Side-chain replacements in a minibinder against a Rhodobacterales thioesterase

A phenylalanine on one strand of this thioesterase from Rhodobacterales marks the site, with several nonpolar side chains of a 65-residue minibinder gathered around it. The binder pairs its first strand with that target strand and lays its second helix against a neighbouring target helix. Nothing here has been assayed: the structures and all effects on binding are a model's predictions.

The target sequence: MDIAYHTPLSAQQQASLGISPATPLAVADRVHHDDLDTLNHVNNTRYFVWFERLRIRHMRMYGIGKLNDPASPRIVIRSGEVRFIEEIRAGTDYVVTTACSALRTTSMTLDQAIWAEGRQRATFRCVMVLLTQDGSERLPIPQDIRAKLIADGAVES

The starting binder: RKFKEFRFRFSFDPKDVYNKETHKKVADELKAAVEAYMKKHGPSDMFKDVDKILEAFAADLASLQ

Modelled complex:
């Protein structure tokens, strides 16, 4: 199956790549030479870059926060868990997935994974909080955004 | 497939989410976790340049919208 790089994958495309359950945001790319160490495996510094890139895209997708907008909340990682499960070799297609799995008043939990060859290679679960621009107070997730996240599978707690 | 899973958990006090010293402490905790992993399971090319790994992690934590 030919993979469309850099554009969101449909649920059917995700399933065809062994990604289950489907996520609201999945984007494919390929391991390049500058992602490698001297032994043809991906350096795990690249995983954090890939996760961050997809978190930014996820926020943009739902209209959560705008760069350089003083009315926009600041969005920061408060806690998380990273797992490195299996190495990725040179020339391998990979997919980064991102889904909001849980919501609280001022926070959201994102479940991120990197998939290659039908298997998870790394995961990053992170709790992100919305803050005032000066960071002094937590802000509630706007209701229209909350509704979109719930429609895509997030669970309120 | 012979790679043993590495796992690392972290948390900040809400007051400290902008605190560079706290981010450095968490990066140092990641360093210690990587070192413990390699002591137990042997060295891994995935962790070849620990300092760069810590820099990337710290940059990801400091990423703000």
């Amino acid at each position: 199956m030919d993979i469309a790089y850099h554009t969101p994958l449909s649920a059917q495309q995700q399933a065809s790549l062994g990604i289950s359950p489907a996520t609201p945001l999945a984007v494919a790319d390929r391991v390049h030479h500058d992602d490698l160490d001297t032994l043809n495996h991906v350096n795990n510094t690249r995983y954090f870059v890939w996760f961050e890139r997809l978190r930014i895209r996820h926020m943009r997708m739902y209209g959560i926060g705008k760069l350089n907008d003083p009315a926009s909340p600041r969005i920061v990682i408060r806690s998380g868990e990273v797992r490195f499960i299996e190495e990725i070799r040179a020339g391998t297609d990979y997919v980064v997935t991102t889904a909001c799995s849980a919501l609280r008043t001022t926070s959201m939990t994102l479940d991120q994974a990197i998939w290659a060859e039908g298997r998870q290679r790394a995961t990053f679960r992170c709790v992100m909080v919305l803050l005032t621009q000066d960071g002094s107070e937590r802000l509630p997730i706007p209701q229209d955004i909350r509704a979109k996240l719930i429609a895509d599978g997030a669970v309120e707690s | 497939r012979k790679f043993k899973e590495f796992r690392f958990r972290f948390s900040f006090d809400p007051k400290d989410v902008y605190n560079k010293e706290t981010h450095k402490k968490v990066a140092d905790e990641l360093k210690a976790a990587v070192e413990a992993y390699m002591k137990k399971h042997g060295p891994s090319d995935m962790f070849k340049d620990v300092d760069k790994i810590l820099e990337a992690f710290a940059a990801d934590l400091a990423s703000l919208q």

Each candidate makes one or two replacements in the parent sequence, meaning the best binder so far.

Problem: Could you tell me whether F57W is likely to hurt the interaction with the target?

Solution: No, the predicted interaction stays about the same. In the binder's second helix, tryptophan keeps the contact with target F48 and also reaches target V82, but binder F8 stops packing against V82, which may offset the gain. The parent sequence stands.

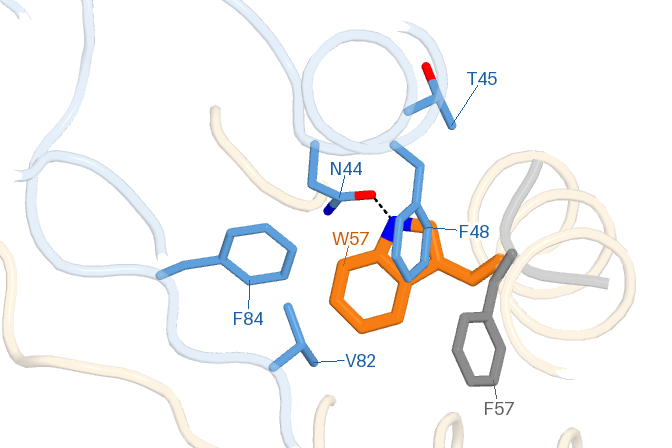
F57W near target F48 and V82, with the old side chain gray, the new one orange and target residues blue. The close-ups each come from a single predicted structure, whose polar contacts are dashed; a bond that most other predictions lack is treated as absent in the text.

Problem: Would you keep the candidate with R1G and Y18M, or drop it?

Solution: Keep it; predicted binding improves, and it becomes the parent sequence. Binder position 1 makes no lasting contact either way. In the loop at 18, methionine still lies against target R74, L131 and G135, giving up tyrosine's contact with V76 and hydrogen bond to R74. These losses do not explain the gain, and neither replacement can claim it alone.

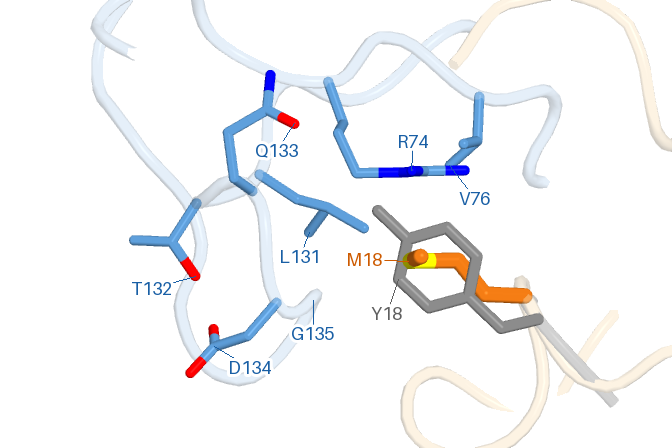
Y18M beside target R74, V76, L131 and G135.

Problem: Any binding penalty from F12M?

Solution: None; the model predicts a bonus, so M12 is carried forward. This strand residue keeps its backbone hydrogen bonds and packing with target R78 but leaves target I77. Elsewhere, binder I53 settles against target N44, and binder Q65 gains a backbone hydrogen bond with target I75. A flexible side chain may let the binder seat more comfortably.

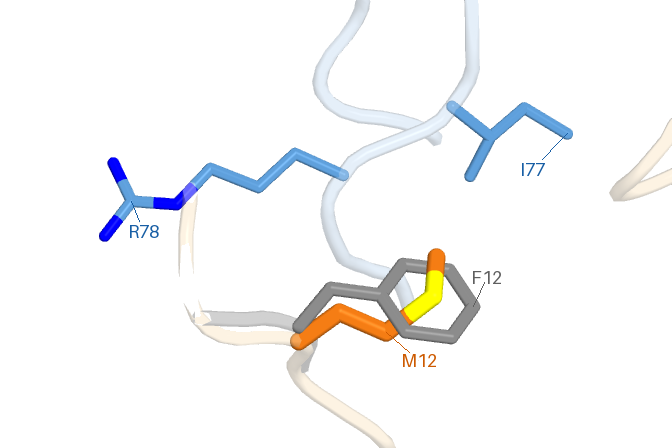
F12M beside target I77 and R78.

Problem: Is M46Y with F57W expected to be affinity-enhancing or affinity-reducing?

Solution: Expected to be reducing, so the pair is dropped. Tyrosine in the binder loop touches target N44, Y47, F84 and E87 as methionine does, but loses the backbone hydrogen bond to N44. Binder S63 and Q65 also lose hydrogen bonds, while W57 stays on target F48. Since F57W alone is neutral in an earlier background, M46Y is the likelier cause.

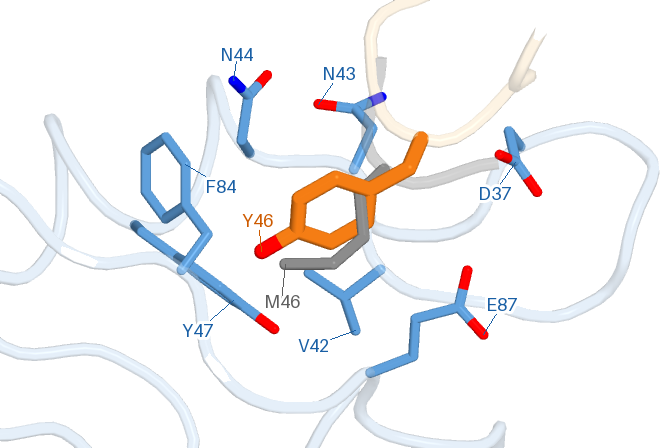
M46Y among target N44, Y47, F84 and E87.

Problem: Would the binder bind better or worse after F10W and D45S?

Solution: Neither; predicted binding is similar, and the parent sequence stays. On the binder strand, tryptophan retains target I77, S79, G80 and F124 and adds E81 and V82. In the loop, serine hydrogen-bonds to target E87, which aspartate only grazes. The added contacts bring no evident advantage.

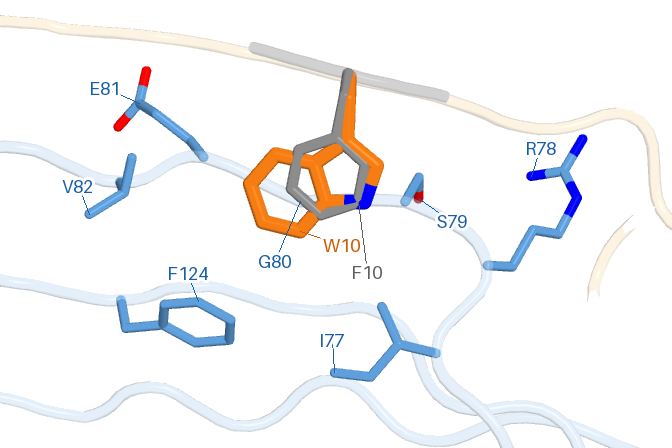
F10W with target I77 through V82 and F124.

Problem: Could you let me know whether I53L with L64S is likely to hurt the interaction?

Solution: No, it is actually predicted to help, and both replacements enter the parent sequence. Isoleucine in the binder helix packs against target N44 alone, with a backbone hydrogen bond to T45, whereas leucine fits against N44, T45, F48 and F84. Near the binder's end, serine trades packing against target R74 for a hydrogen bond to it. Fuller packing, a polar partner for the arginine, or both could be responsible.

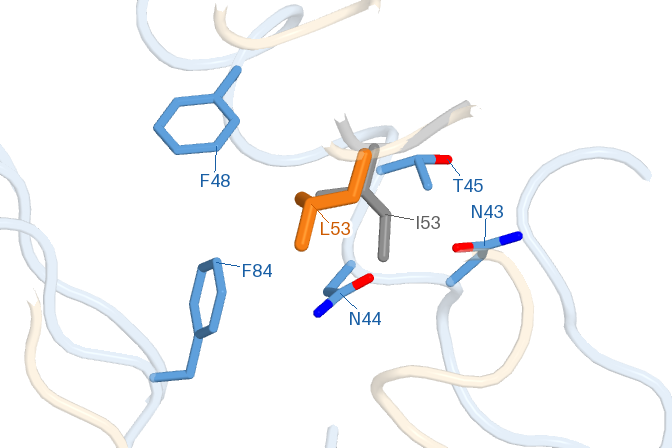
I53L among target N44, T45, F48 and F84.

Problem: Would you keep or drop the candidate with S11N and Q65M?

Solution: Either way; computed binding hardly shifts, so the parent sequence remains. Asparagine on the binder strand rests against target S79, which serine only brushes. The terminal methionine keeps target I56 and M59 and adds R60, but loses glutamine's backbone hydrogen bond with target I75, perhaps an even trade.

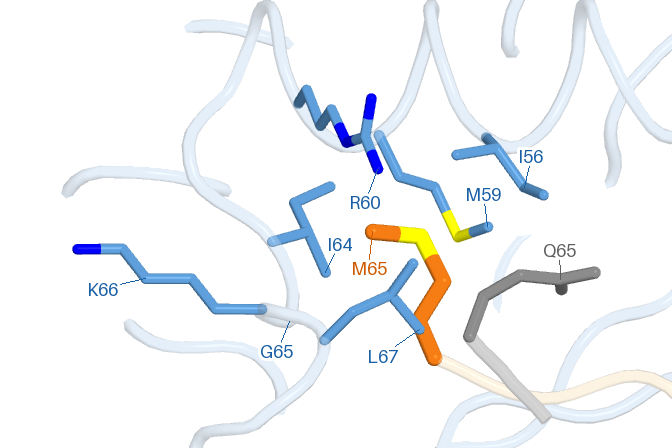
Q65M near target I56, M59 and R60.

Problem: Any binding penalty from P14K and S64Q?

Solution: None is predicted, and no bonus either, so neither is kept. Lysine in the binder loop holds proline's contact with target R138 but loses R78. Glutamine hydrogen-bonds to target R74 as serine does and also leans against it, suggesting that either polar side chain suits this spot.

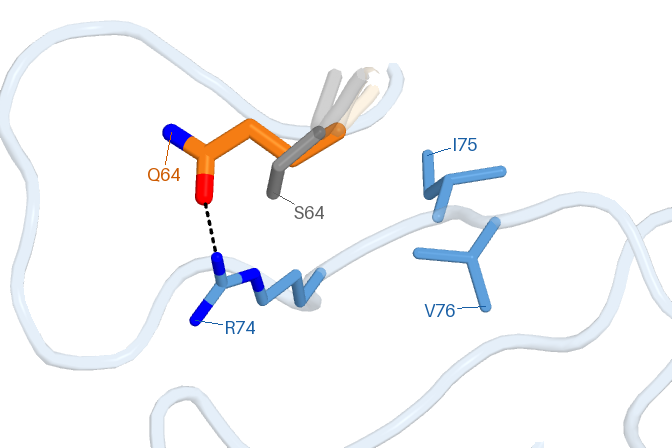
S64Q beside target R74, I75 and V76.

Problem: Is F6H with D60E expected to enhance affinity or reduce it?

Solution: Expected to reduce it greatly, and the candidate is dropped. Histidine keeps the strand's backbone pairing and packing with target F84. Glutamate keeps the helix's salt bridge to target R55, remains near the like-charged E52 and adds F48. Binder L53, however, loses target T45 and F84. A more polar ring may unsettle the nonpolar cluster around F84, though the replacements are not separated.

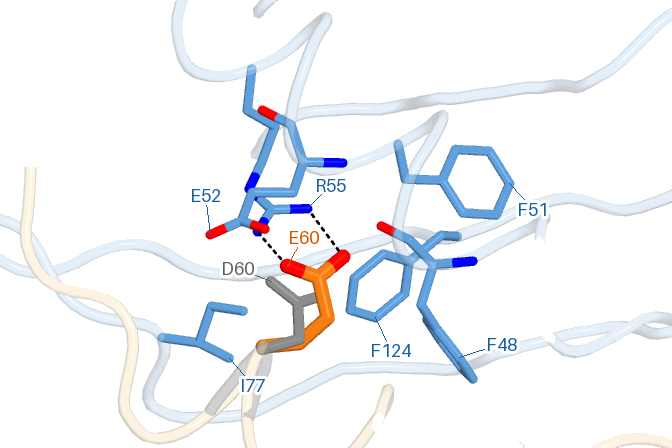
D60E near target F48, E52 and R55.

Problem: Would binding be better or worse after E5Q and P14Q?

Solution: Neither, according to the model, and the parent sequence is unchanged. Binder Q5 stays against target I85 but, lacking a charge, loses the salt bridge to R83. Binder Q14, also in a loop, leaves target R78 and gains a hydrogen bond to R138. The effects may be small or may cancel.

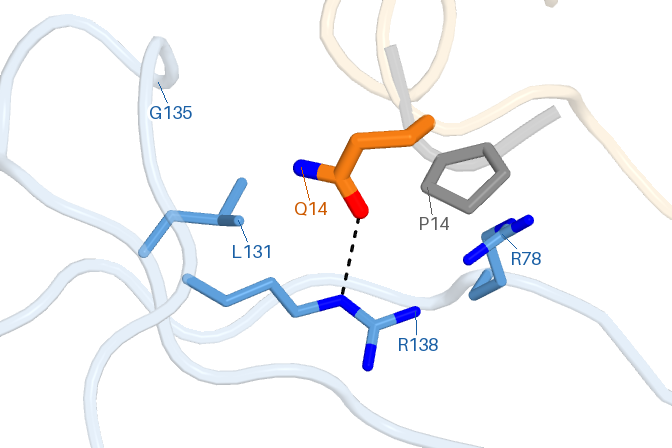
P14Q near target R78 and R138.

Problem: If it isn't too much trouble, could you say whether R7H with F8H is likely to hurt the interaction?

Solution: No, the modelled interaction is much the same, and neither is adopted. Binder H7 replaces a salt bridge to target E81 with a hydrogen bond and removes a positive charge beside target R83. Binder H8 loses packing against target V82 but preserves their backbone pairing, which may matter more along this stretch of strand.

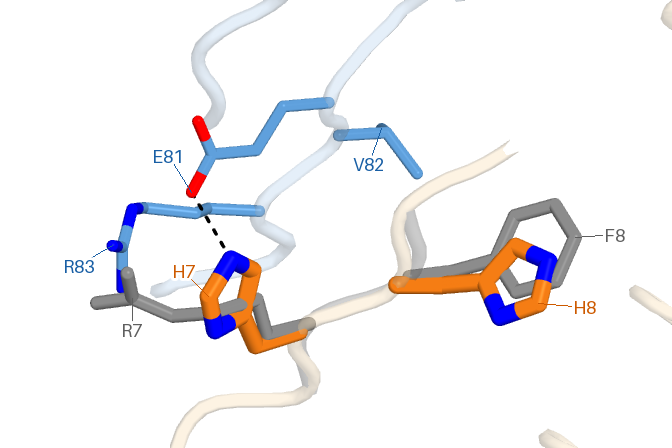
R7H and F8H alongside target E81, V82 and R83.

Problem: Would you keep the candidate with R9N and D60S, or drop it?

Solution: Either way; predicted binding holds level, so the parent sequence stays. Binder N9 still touches target E81 but forms no salt bridge. Binder S60 gives up the bridge to target R55 along with the like-charge encounter with E52, a relief that may compensate.

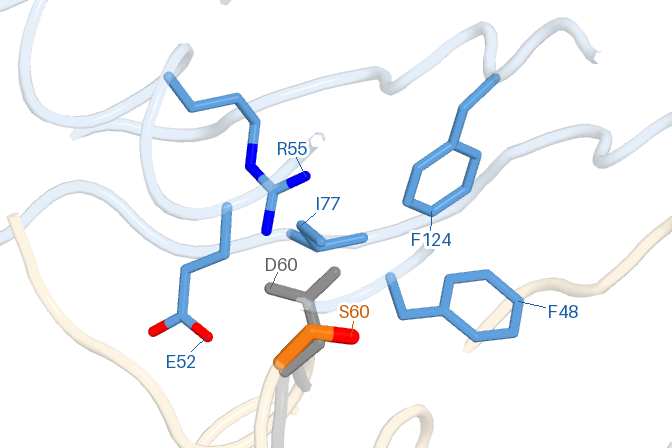
D60S near target F48, E52, R55 and I77.

Problem: Any binding penalty from R7V and D60G?

Solution: None in the prediction, nor any bonus, and neither is carried forward. Valine still lies against target E81 and R83, while glycine scarcely reaches the target. Each replacement removes one attraction and one repulsion, so the original charges may contribute little on balance.

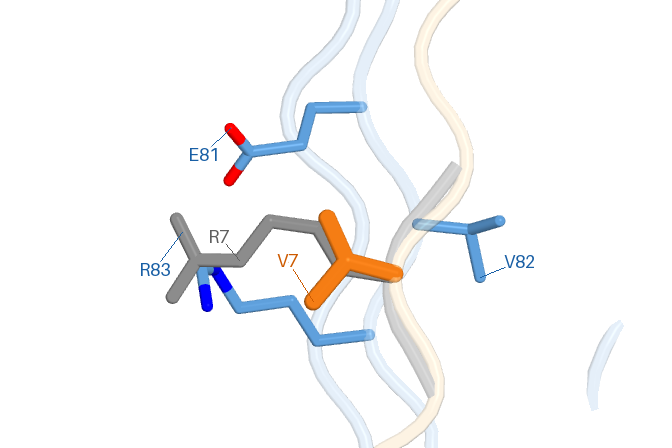
R7V beside target E81, V82 and R83.

Problem: Is F6Y with F47Q expected to be affinity-enhancing or affinity-reducing?

Solution: Expected to be strongly reducing, so it is set aside. Tyrosine preserves the strand's contacts with target F84, but glutamine in the loop loses phenylalanine's hold on that same ring. Binder M46 also loses its hydrogen bond to target N44 and its packing against E87. Thinner nonpolar cover around F84 is a plausible cause, although tyrosine's hydroxyl could contribute.

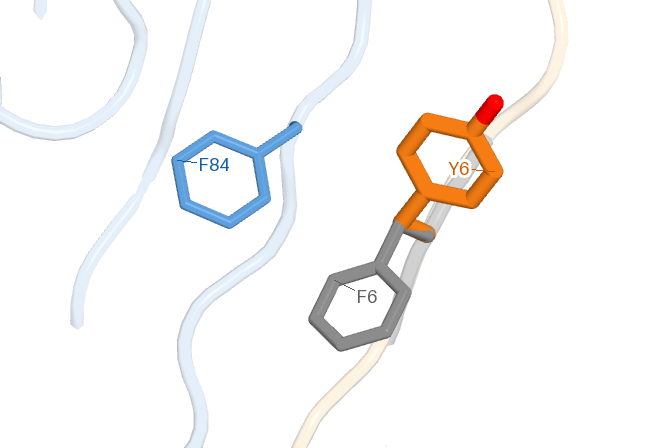
F6Y beside target F84.

Problem: Would the binder bind better or worse after F6W and L53K?

Solution: Far worse, by prediction, and the parent sequence stands. Tryptophan keeps target F84 and adds V82. Lysine retains only target T45, losing leucine's contacts with N44, F48 and F84, and binder M46 parts from N44 too. A charge probably suits this aromatic patch poorly, but the bulkier ring at binder position 6 may share the blame.

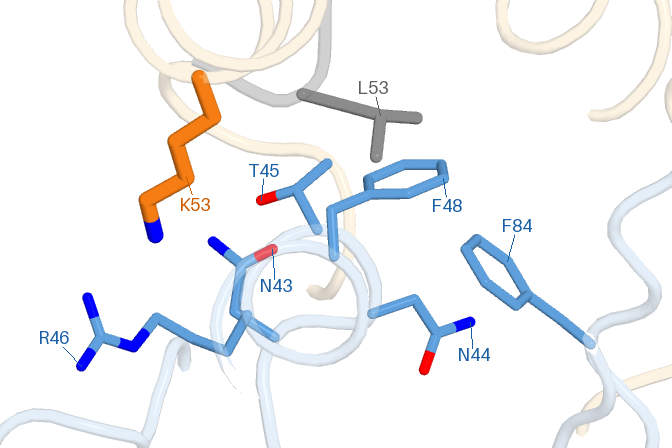
L53K among target N44, T45, F48 and F84.

Problem: Could you tell me whether D45E is likely to hurt the interaction?

Solution: No, it is predicted to stay about the same, and aspartate remains. In this binder loop, aspartate rests against target L39, whereas the longer glutamate only skims it. That contact appears to count for little.

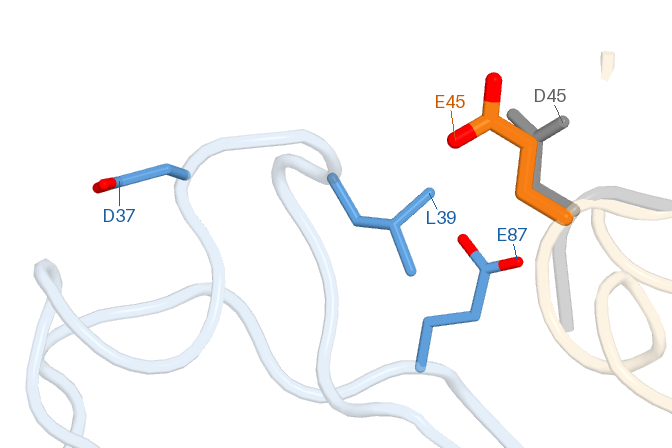
D45E near target D37, L39 and E87.

Problem: Would you keep or drop the D45I candidate?

Solution: Either way; modelled binding barely moves, leaving the parent sequence in place. Isoleucine loses target L39 and makes only glancing contact with target E87. The binder seems not to need a negative charge here, and a nonpolar side chain finds little to grip.

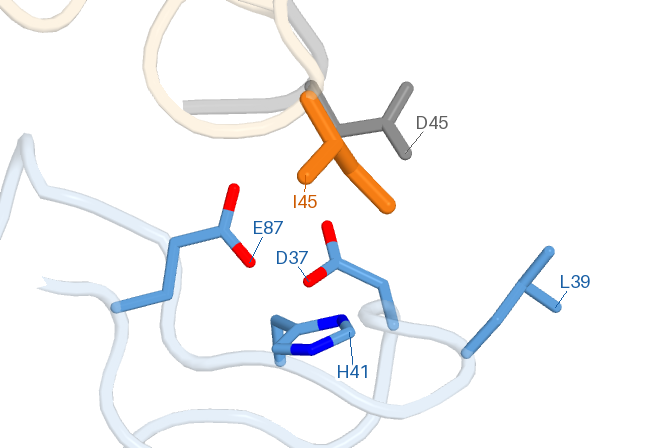
D45I near target L39, H41 and E87.

Problem: Any binding penalty from D45S?

Solution: None is computed, and no bonus, so it is not kept. Serine exchanges contact with target L39 for a hydrogen bond to target E87. Such a bond probably competes with water, which would fit the similar outcomes of all the side chains tried here.

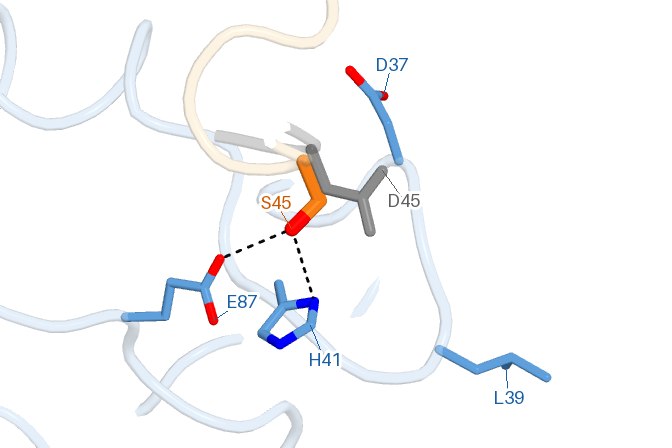
D45S near target D37, L39, H41 and E87.

The best design overall carries R1G, F12M, Y18M, I53L and L64S. It is predicted to bind far better than the start, and its interface is modelled with confidence.

Its sequence: GKFKEFRFRFSMDPKDVMNKETHKKVADELKAAVEAYMKKHGPSDMFKDVDKLLEAFAADLASSQ

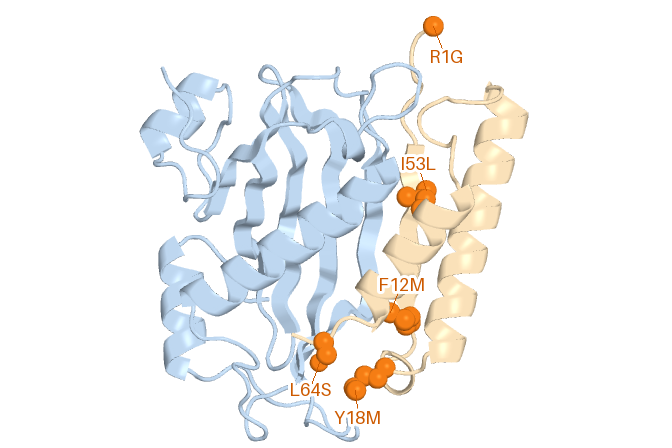
The whole final complex, with the target pale blue, the binder pale orange and side chains that differ from the start as orange spheres.

The predictions favor a binder strand whose positions 6, 8, 10 and 12 pair through the backbone with target F84, V82, G80 and R78. They also favor nonpolar cover over target N44, F48 and F84, supplied by binder F6, M46, F47, L53 and F57. Methionine is preferred to phenylalanine at binder position 12. Methionine at 18 and a hydrogen-bonding side chain at 64 appear to suit target R74, though, like L53, they are only tested in paired replacements.

Larger rings at binder positions 10 and 57 bring no predicted gain, the salt bridges from 5, 7, 9 and 60 appear dispensable in the combinations tried, and 45 tolerates varied chemistry. What the predictions advise against is disturbing the cluster around target F84: every large loss combines a replacement of binder F6 with another change, and pulls either binder F47 or L53 away from that ring.